# A helical minibinder against a DUF4145 protein

The target is a DUF4145 domain-containing protein from Paenibacillus, and the sequence shown may be just one domain of it. Its site is a largely helical surface where nonpolar side chains lie beside basic ones.

Target sequence: MWISKANLNLNDLIDKQYLLYSALSRIYSCYDKISRYLANHYPEYSDIKYFQDFEKISTKSSMVNIIKEVLNDKQYKLLNELRNDIYHNLRAGALHGDEGLKYYNNYLFIIVFENTKKIFDLIEYLSIKSNHKVGRNEPCPCGSRLKYKKCCG

Starting binder, 87 residues: MDERELLPDKDLYDEVLDDYLKKAEDWFDDASEHGSPPEIKLFVFVFYFWDMIDDLLDNGEVPKKKIKKAIKFWRKEFKKFYKEELE

Computed backbone of the complex, before any changes:
Amino acid sequence: MWISKANLNLNDLIDKQYLLYSALSRIYSCYDKISRYLANHYPEYSDIKYFQDFEKISTKSSMVNIIKEVLNDKQYKLLNELRNDIYHNLRAGALHGDEGLKYYNNYLFIIVFENTKKIFDLIEYLSIKSNHKVGRNEPCPCGSRLKYKKCCG
Amino acid sequence: MDERELLPDKDLYDEVLDDYLKKAEDWFDDASEHGSPPEIKLFVFVFYFWDMIDDLLDNGEVPKKKIKKAIKFWRKEFKKFYKEELE
């Protein structure tokens, strides 16, 4: 049973799991939103759609190296596996009882939490790098190859 | 029968995930007004990342004030949990 914003049942292991999956889905999507930023801001990455597409980039730069370090990190890999396997996990959760649900909820929490640290590091890195103002005559960060004043300016 | 072979419906996955996201927005106000469980606090913190990434997408930068706010929220709400749960 889903609970309205005023009536959340905080003792229900299923309600806790729904919160954790919602956080998991949103934090996973943060990686893909970062990829959209990069595709819009760097013309050489304009064909990138998903965060995992950076595995195929052979260019050696500090940014690509940082992204590949995240892609190879254990906590990101676990997040990706859980996101891709949500359908299995929803059914498997029904089979495990209360102790299984408690263990699994703690597992979800740790993986999401560890990925919040990675997203935070990426945002800080990109924010420092992006503090350079885009000149009106410079290429637009959207990846259109138009001048900023003629596209997004 | 292998339960993994019963999973062809990706559209149902997407619908369930979208419903979770909508319901989580309703829970955001509750976490802001009360002492909330760690799961709600974690979900609220994820919204700060969404907001900062939207700033990056829209403006090419994240305001320094928003970064400091997220660090302050993280340290306040997760400091005790981080020390206790990671040991």
């Amino acid at each position: 049973m889903w609970i309205s914003k005023a009536n959340l049942n905080l003792n229900d292991l299923i309600d806790k799991q729904y919160l954790l999956y919602s956080a998991l889905s949103r934090i996973y999507s943060c990686y893909d939103k970062i990829s959209r930023y990069l595709a819009n801001h760097y013309p050489e990455y304009s064909d990138i759609k998903y965060f995992q597409d950076f595995e195929k980039i052979s260019t050696k730069s500090s940014m690509v190296n940082i992204i590949k370090e995240v892609l190879n990190d254990k906590q990101y890999k676990l997040l990706n596996e859980l996101r891709n396997d949500i359908y299995h996990n929803l059914r498997a959760g029904a089979l495990h009882g209360d102790e299984g649900l408690k263990y699994y909820n703690n597992y979800l929490f740790i993986i999401v939490f560890e990925n919040t640290k990675k997203i935070f590091d990426l945002i800080e890195y990109l924010s420092i790098k992006s503090n350079h103002k885009v000149g009106r005559n410079e290429p637009c960060p959207c990846g259109s190859r138009l001048k900023y004043k003629k596209c997004c300016g | 029968m292998d339960e993994r072979e019963l999973l062809p419906d990706k559209d149902l996955y997407d619908e369930v995930l979208d419903d979770y996201l909508k319901k989580a927005e309703d829970w955001f106000d509750d976490a802001s007004e009360h002492g909330s469980p760690p799961e709600i606090k974690l979900f609220v913190f994820v919204f700060y990342f969404w907001d900062m990434i939207d700033d990056l997408l829209d403006n090419g930068e994240v305001p320094k004030k928003k970064i400091k706010k997220a660090i302050k929220f993280w340290r306040k709400e997760f400091k005790k949990f981080y020390k206790e749960e990671l040991e």

The binder lays its third helix along the site, from the target's Lys16 and Phe109 at one end to Tyr37 and Leu126 at the other, with its fourth helix alongside. Nothing here is measured: all structures and outcomes are computed predictions.

Each trial edits the template, the best design so far. Edited residues are always the binder's, and the residues they touch are the target's.

## The second helix and the edges of the site

Trial 1 makes W27M, at a tryptophan that only grazes the target's Ile3, Ser4 and Lys5. Predicted affinity is essentially unchanged, and the template stays. The binder shifts and the methionine brushes Leu10, suggesting that neither side chain contributes much.

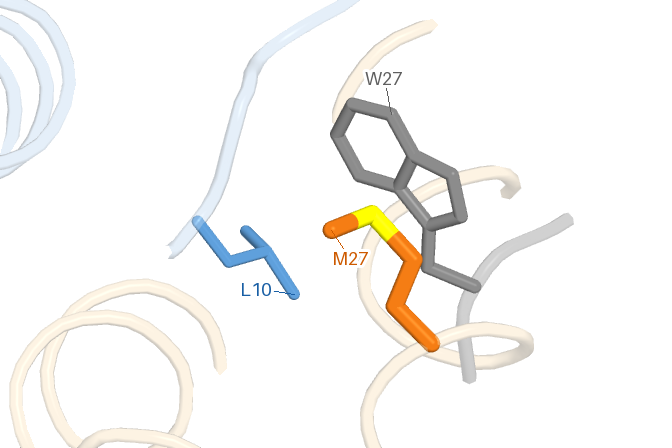
W27M near the target's Leu10, with the old side chain gray, the new one orange and target residues blue. These views use one predicted model apiece and draw its polar contacts as dashes; the text follows the consensus of the predictions, so the two can differ.

Trial 2 combines F47Y+L56Q+F81M+L86M. Phe47 rests on the target's Arg26, Leu56 on Tyr37 and Leu126, and Phe81 on Phe109, while Leu86 has no steady partner. The variant ranks worse and cannot be placed reliably. A polar glutamine may suit Leu56's nonpolar neighbors poorly, but the edits cannot be separated.

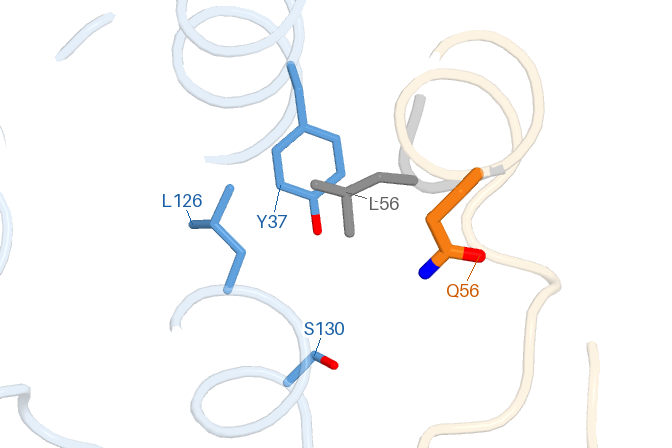
L56Q with the target's Tyr37, Leu126 and Ser130.

In trial 3, Y20K replaces a tyrosine that lightly meets the target's Ser22. The predicted effect is neutral, so the edit is not kept. The pose moves and the lysine finds no lasting partner; the ring's contact seems dispensable.

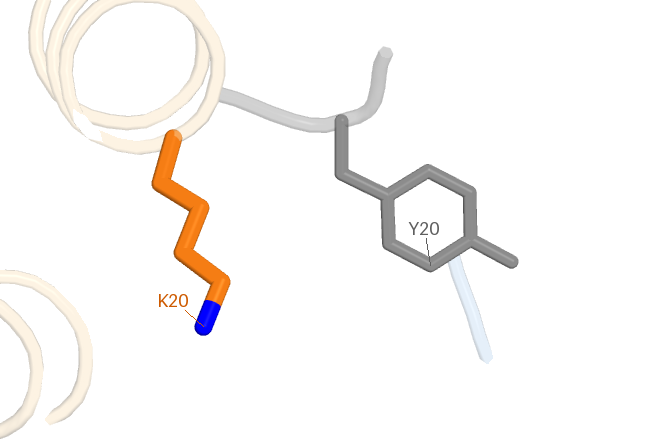
Y20K, with no target residue close enough to draw.

Trial 4 makes L6Y+Y20W+L42Y+L56E. Leu6 and Tyr20 skim the target's Tyr87 and Ser22, respectively; Leu42 nestles against Phe109, Val112 and Phe113, and Leu56 against Tyr37 and Leu126. The set is predicted to destabilize the complex, and no dependable pose emerges. Crowding at position 42 or charge at 56 could be responsible.

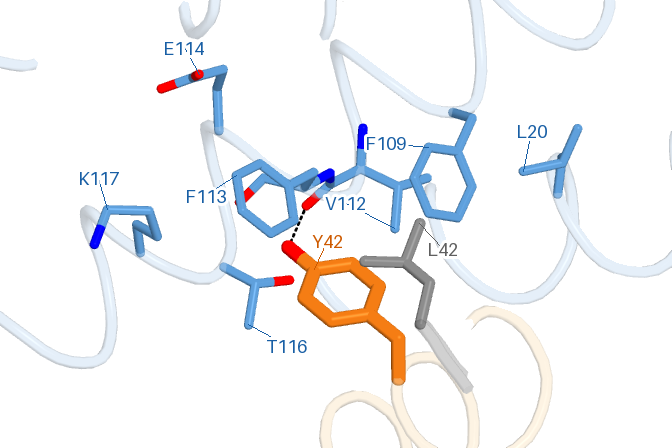
L42Y beside the target's Phe109, Val112 and Phe113.

Trial 5, K23L, changes a lysine with no regular target contact. It ranks about level with the template, which stands. The leucine is equally unengaged, so the added nonpolar surface apparently goes unused.

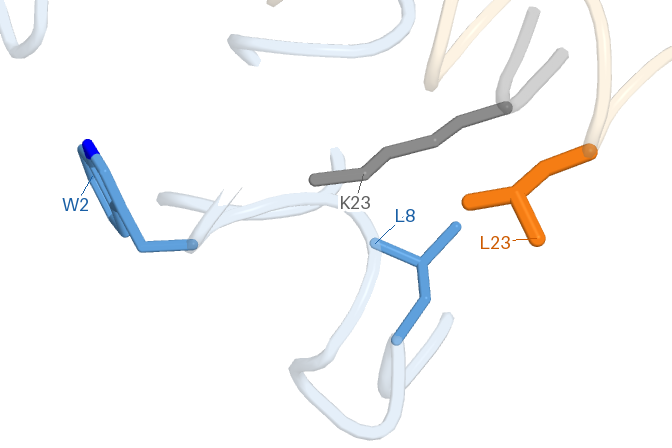
K23L with the target's Trp2 and Leu8.

Trial 6 joins L7K+P38F+I67V. Leu7 has no steady contact, Pro38 lies against the target's Phe109, and Ile67 against Phe120. The variant comes out behind in the prediction, its position uncertain. Replacing proline may disturb the start of the third helix, and valine has less reach than isoleucine, but neither is tested alone.

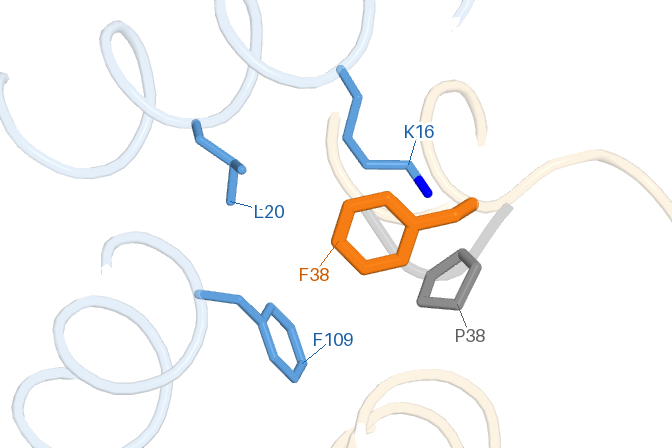
P38F near the target's Lys16, Leu20 and Phe109.

## Along the third helix

Trial 7 makes D30R+F47V+I53L+E77F. Asp30 grazes the target's Lys5, Phe47 leans on Arg26, and Ile53 sits among Cys30, Lys33, Ile34 and Ile123; Glu77 has no steady partner. Predicted affinity is higher, and this becomes the template.

Leu53 keeps the isoleucine's neighbors, Val47 only brushes Arg26, and Arg30 and Phe77 make no lasting contact. As the binder shifts, its Glu39 gains the target's Phe109, Trp74 gains Phe120 and Phe81 gains Phe113, while Ile67 loses Phe120. Better seating on these rings may explain the gain, which belongs to the edits jointly.

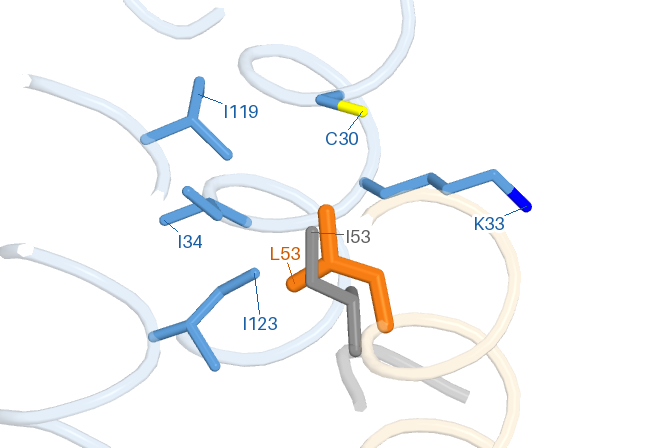
I53L among the target's Cys30, Lys33, Ile34 and Ile123.

Trial 8 is F45D+L56A+L86Y. Phe45 just reaches the target's Thr116, Leu56 contacts Tyr37 and Leu126, and Leu86 has no regular partner. The predicted effect is strongly negative, with no trustworthy pose. Aspartate and alanine both remove nonpolar surface from the third helix, a possible cause.

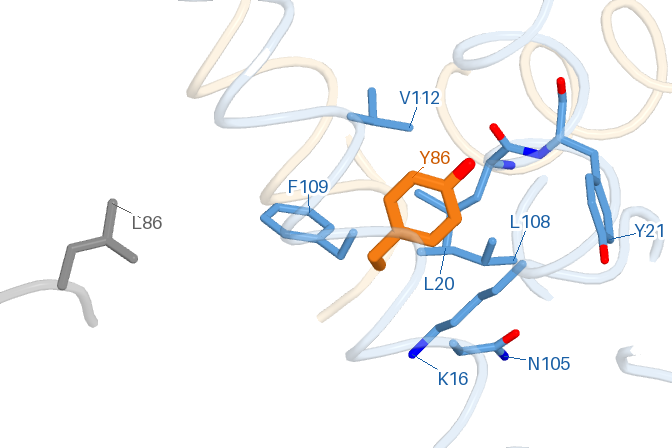
L86Y with the target's Leu20, Tyr21, Leu108 and Phe109.

Trial 9 tests E39G, at a glutamate lying against the target's Lys16, Leu20 and Phe109. Predicted affinity is much lower, and the binder no longer settles convincingly. Glycine removes both the packing surface and a negative charge near Lys16, and it may also loosen the helix.

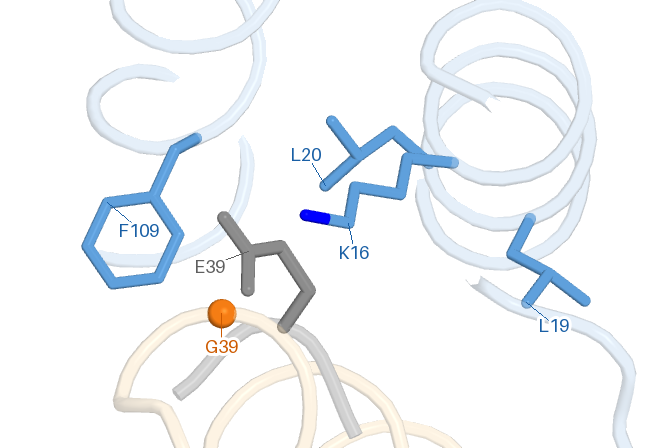
E39G with the target's Lys16, Leu19, Leu20 and Phe109.

In trial 10, D26F+L56V+V62L, Asp26 has no steady contact, Leu56 meets the target's Tyr37 and Leu126, and Val62 skims Ile123 and Ser127. The variant ranks far worse and lacks a reliable placement. Valine is shorter than leucine and less suited to helices, although the other edits may share the blame.

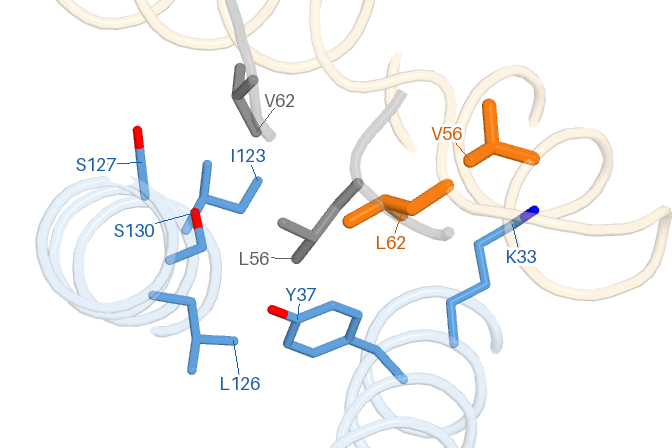
V62L and L56V near the target's Tyr37, Ile123, Leu126 and Ser127.

Trial 11 makes R30M+P38V+L42R+K64F. Arg30 is unengaged, Pro38 touches the target's Phe109, and Lys64 grazes Asn131; Leu42 fits against Phe109, Val112, Phe113 and Thr116. These edits are predicted to destabilize the complex greatly, leaving the pose unresolved. Arginine's charge in that largely nonpolar pocket is one plausible cost.

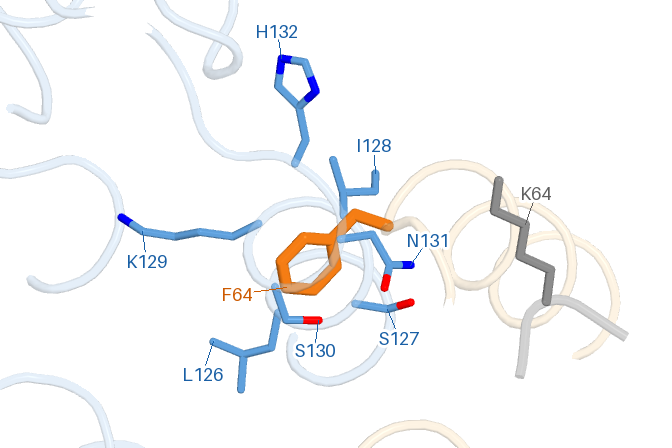
K64F near the target's Ser127, Ser130 and Asn131.

Trial 12 combines L42A+F43Y+V46T+E61D. Leu42 occupies the same pocket, Phe43 covers the target's Leu19, Ser22 and Ala23, and Val46 meets Ala23, Arg26, Ile27 and Thr116. Glu61 brushes Ser130 and Asn131. The design comes out far behind in the prediction, without a credible pose. Alanine may underfill the pocket, and threonine may bury a hydroxyl unfavorably.

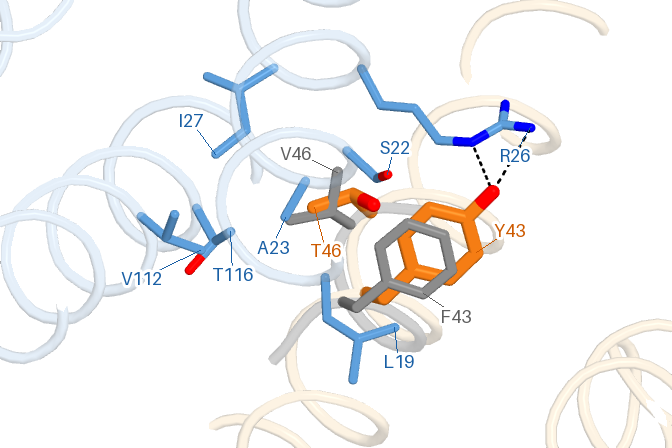
V46T and F43Y with the target's Leu19, Ala23, Arg26 and Ile27.

Trial 13 makes E39K+F45W+L53A+L56V. Glu39 contacts the target's Lys16, Leu20 and Phe109, and Phe45 grazes Thr116. Leu53 lies among Cys30, Lys33, Ile34 and Ile123, and Leu56 against Tyr37 and Leu126. Predicted affinity falls steeply, and no arrangement is convincing. Repulsion from Lys16 and lost packing at the shortened leucines are both possible.

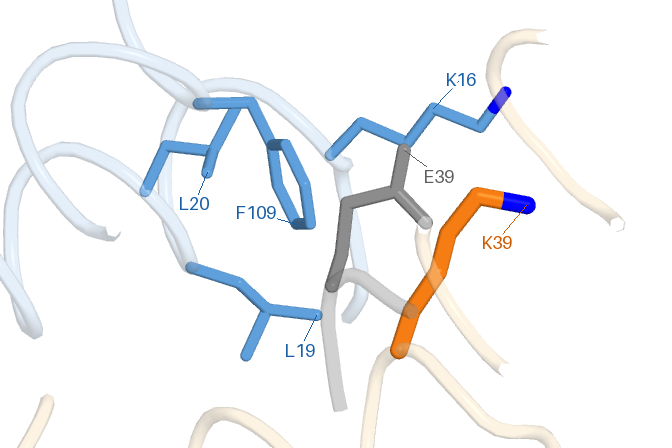
E39K beside the target's Lys16, Leu20 and Phe109.

## The middle of the site and the Tyr37 end

Trial 14, W50D, replaces a tryptophan spread over the target's Arg26, Ser29, Cys30 and Lys33. The edit is predicted to stabilize the complex and is carried forward. Asp50 forms salt bridges with Arg26 and Lys33 while still touching Cys30. A small acid probably suits this spot because it pairs with the flanking positive charges, which the large ring could only lie against.

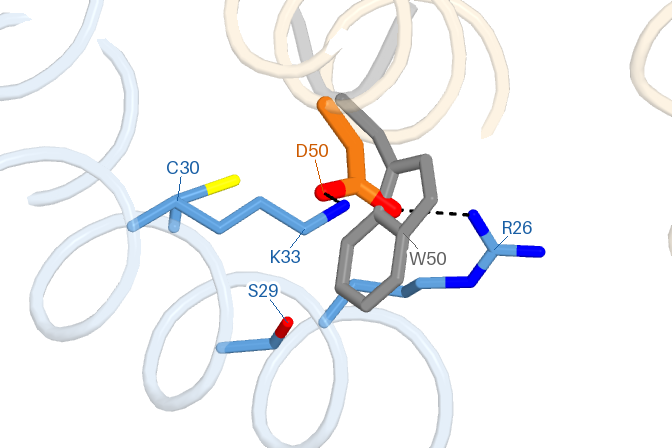
W50D with the target's Arg26, Ser29, Cys30 and Lys33.

Trial 15 tests L56Y, where the leucine now rests on the target's Tyr37. The variant ranks far worse. The tyrosine contacts Tyr37 and Leu126 and hydrogen-bonds to the backbone of Ser127, but the binder shifts and its Ala70 loses the target's Phe120. The local contacts do not explain the loss. Since smaller and polar replacements also appear in losing sets, leucine's particular shape may help seat the binder.

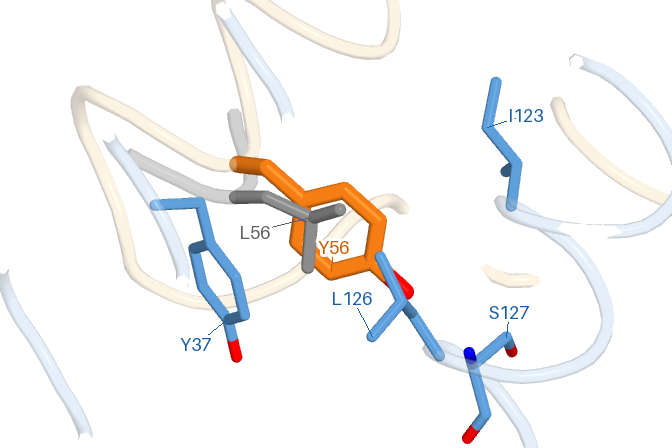
L56Y with the target's Tyr37, Ile123, Leu126 and Ser127.

Trial 16 is E39Y+V46F+L57W+F78I. Glu39 touches the target's Lys16, Leu20 and Phe109; Val46 meets Ala23, Arg26, Ile27 and Thr116. Leu57 lies along Lys33, Arg36 and Tyr37, and Phe78 against Phe113 and Lys117. The predicted effect is heavily negative, and the placement is unreliable. Bulky rings may crowd the third helix's binding face, and the acid near Lys16 is again missing.

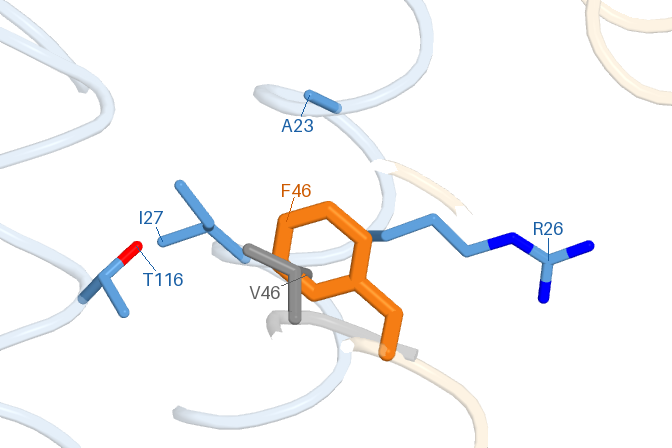
V46F among the target's Ala23, Arg26, Ile27 and Thr116.

## The third and fourth helices together

Trial 17 makes F43Y+I67L+F81Y. Phe43 covers the target's Leu19, Ser22 and Ala23, Ile67 skims Ile123 and Ser127, and Phe81 meets Phe109 and Phe113. The variant comes out ahead in the prediction and becomes the template.

Tyr43 keeps the same partners, Leu67 brushes Ser127, and Tyr81 retains only Phe113. The pose shifts, and the binder's Ala70 leaves the target's Phe120. These contacts offer no clear reason for the gain. F43Y also belonged to the losing set in trial 12, a reminder that a group's outcome says little about each member.

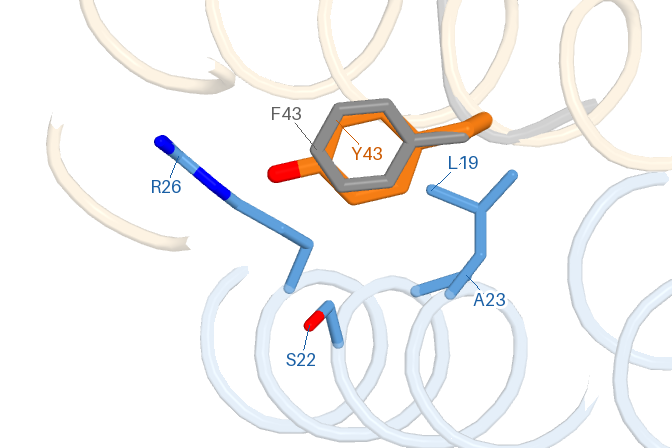
F43Y with the target's Leu19, Ser22, Ala23 and Arg26.

In trial 18, M52F replaces a methionine touching the target's Ile123. The design ranks better and is adopted as the template, though Phe52 has no steady target contact. The binder moves: its Pro37 gains the target's Lys16 and Phe45 settles on Thr116 and Phe120, while Leu42, Val46 and Phe49 release Thr116. The benefit is probably indirect, perhaps through repacking of the binder's own helices.

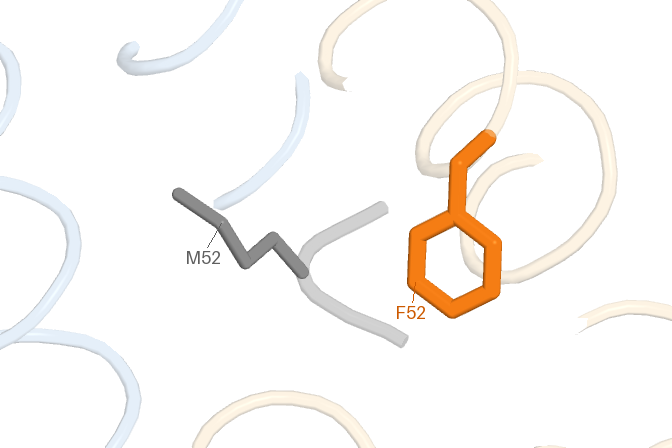
M52F, the old binder laid onto the new pose, with no target residue close enough to draw.

Trial 19 combines L42V+L57Y+K64R. Leu42 sits against the target's Phe109, Val112 and Phe113, Leu57 touches Tyr37, and Lys64 hydrogen-bonds to Tyr42. Predicted affinity is far lower, with no dependable pose. Every replacement of Leu42 has appeared in a losing set, suggesting a pocket sensitive to shape, though none was tested alone.

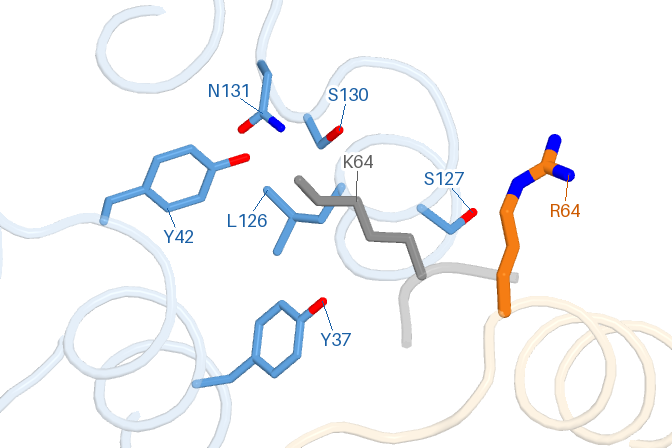
K64R near the target's Tyr37, Tyr42, Ser127 and Ser130.

## The whole interface

The best design comes from trial 18 and carries D30R+F43Y+F47V+W50D+M52F+I53L+I67L+E77F+F81Y. It ranks far better than the starting binder, and its interface is predicted with confidence.

Final binder: MDERELLPDKDLYDEVLDDYLKKAEDWFDRASEHGSPPEIKLYVFVVYFDDFLDDLLDNGEVPKKKLKKAIKFWRKFFKKYYKEELE

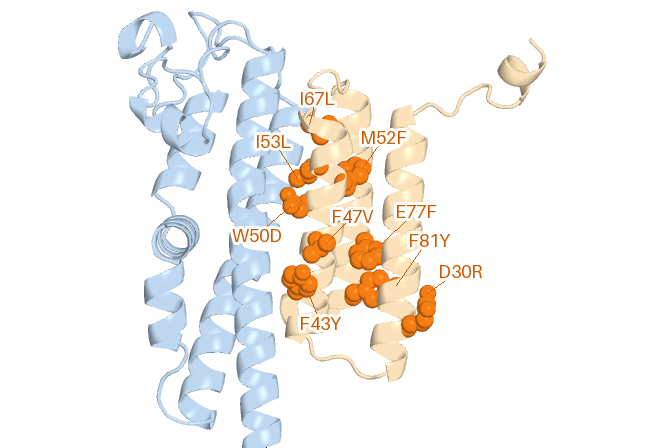
The final complex, target pale blue and binder pale orange, with side chains that differ from the start as orange spheres.

The predictions favor a helix that presents acids to the target's basic residues. The binder's Asp50 bridges Arg26 and Lys33, and Glu39 pairs with Lys16; single edits support both positions. The binder's Asp51, Asp54 and Asp58 extend the pattern to Arg26, Lys33 and Arg36, respectively. From the fourth helix, Arg75 meets the target's acidic Asp121 and Glu124.

Beside these charges, the models favor well-fitted nonpolar side chains: the binder's Leu42 against Phe109, Val112 and Phe113, Val46 against Ala23 and Ile27, Leu53 against Cys30 and Ile123, and Leu57 against Tyr37. Aromatic rings serve at binder position 43, over Leu19 and Ala23, and at 45, 49 and 78, around Phe120. Much of this packing is tested only in combined edits, if at all. Phe52 and Leu56 are also favored, although neither is a steady contact in the final model.

The predictions argue most directly against glycine at binder position 39, tyrosine at 56, and tryptophan in place of the acid at 50. More tentatively, they discourage resizing Leu42 or making it or Val46 polar. Single edits at positions 20, 23 and 27 of the second helix bring no predicted gain.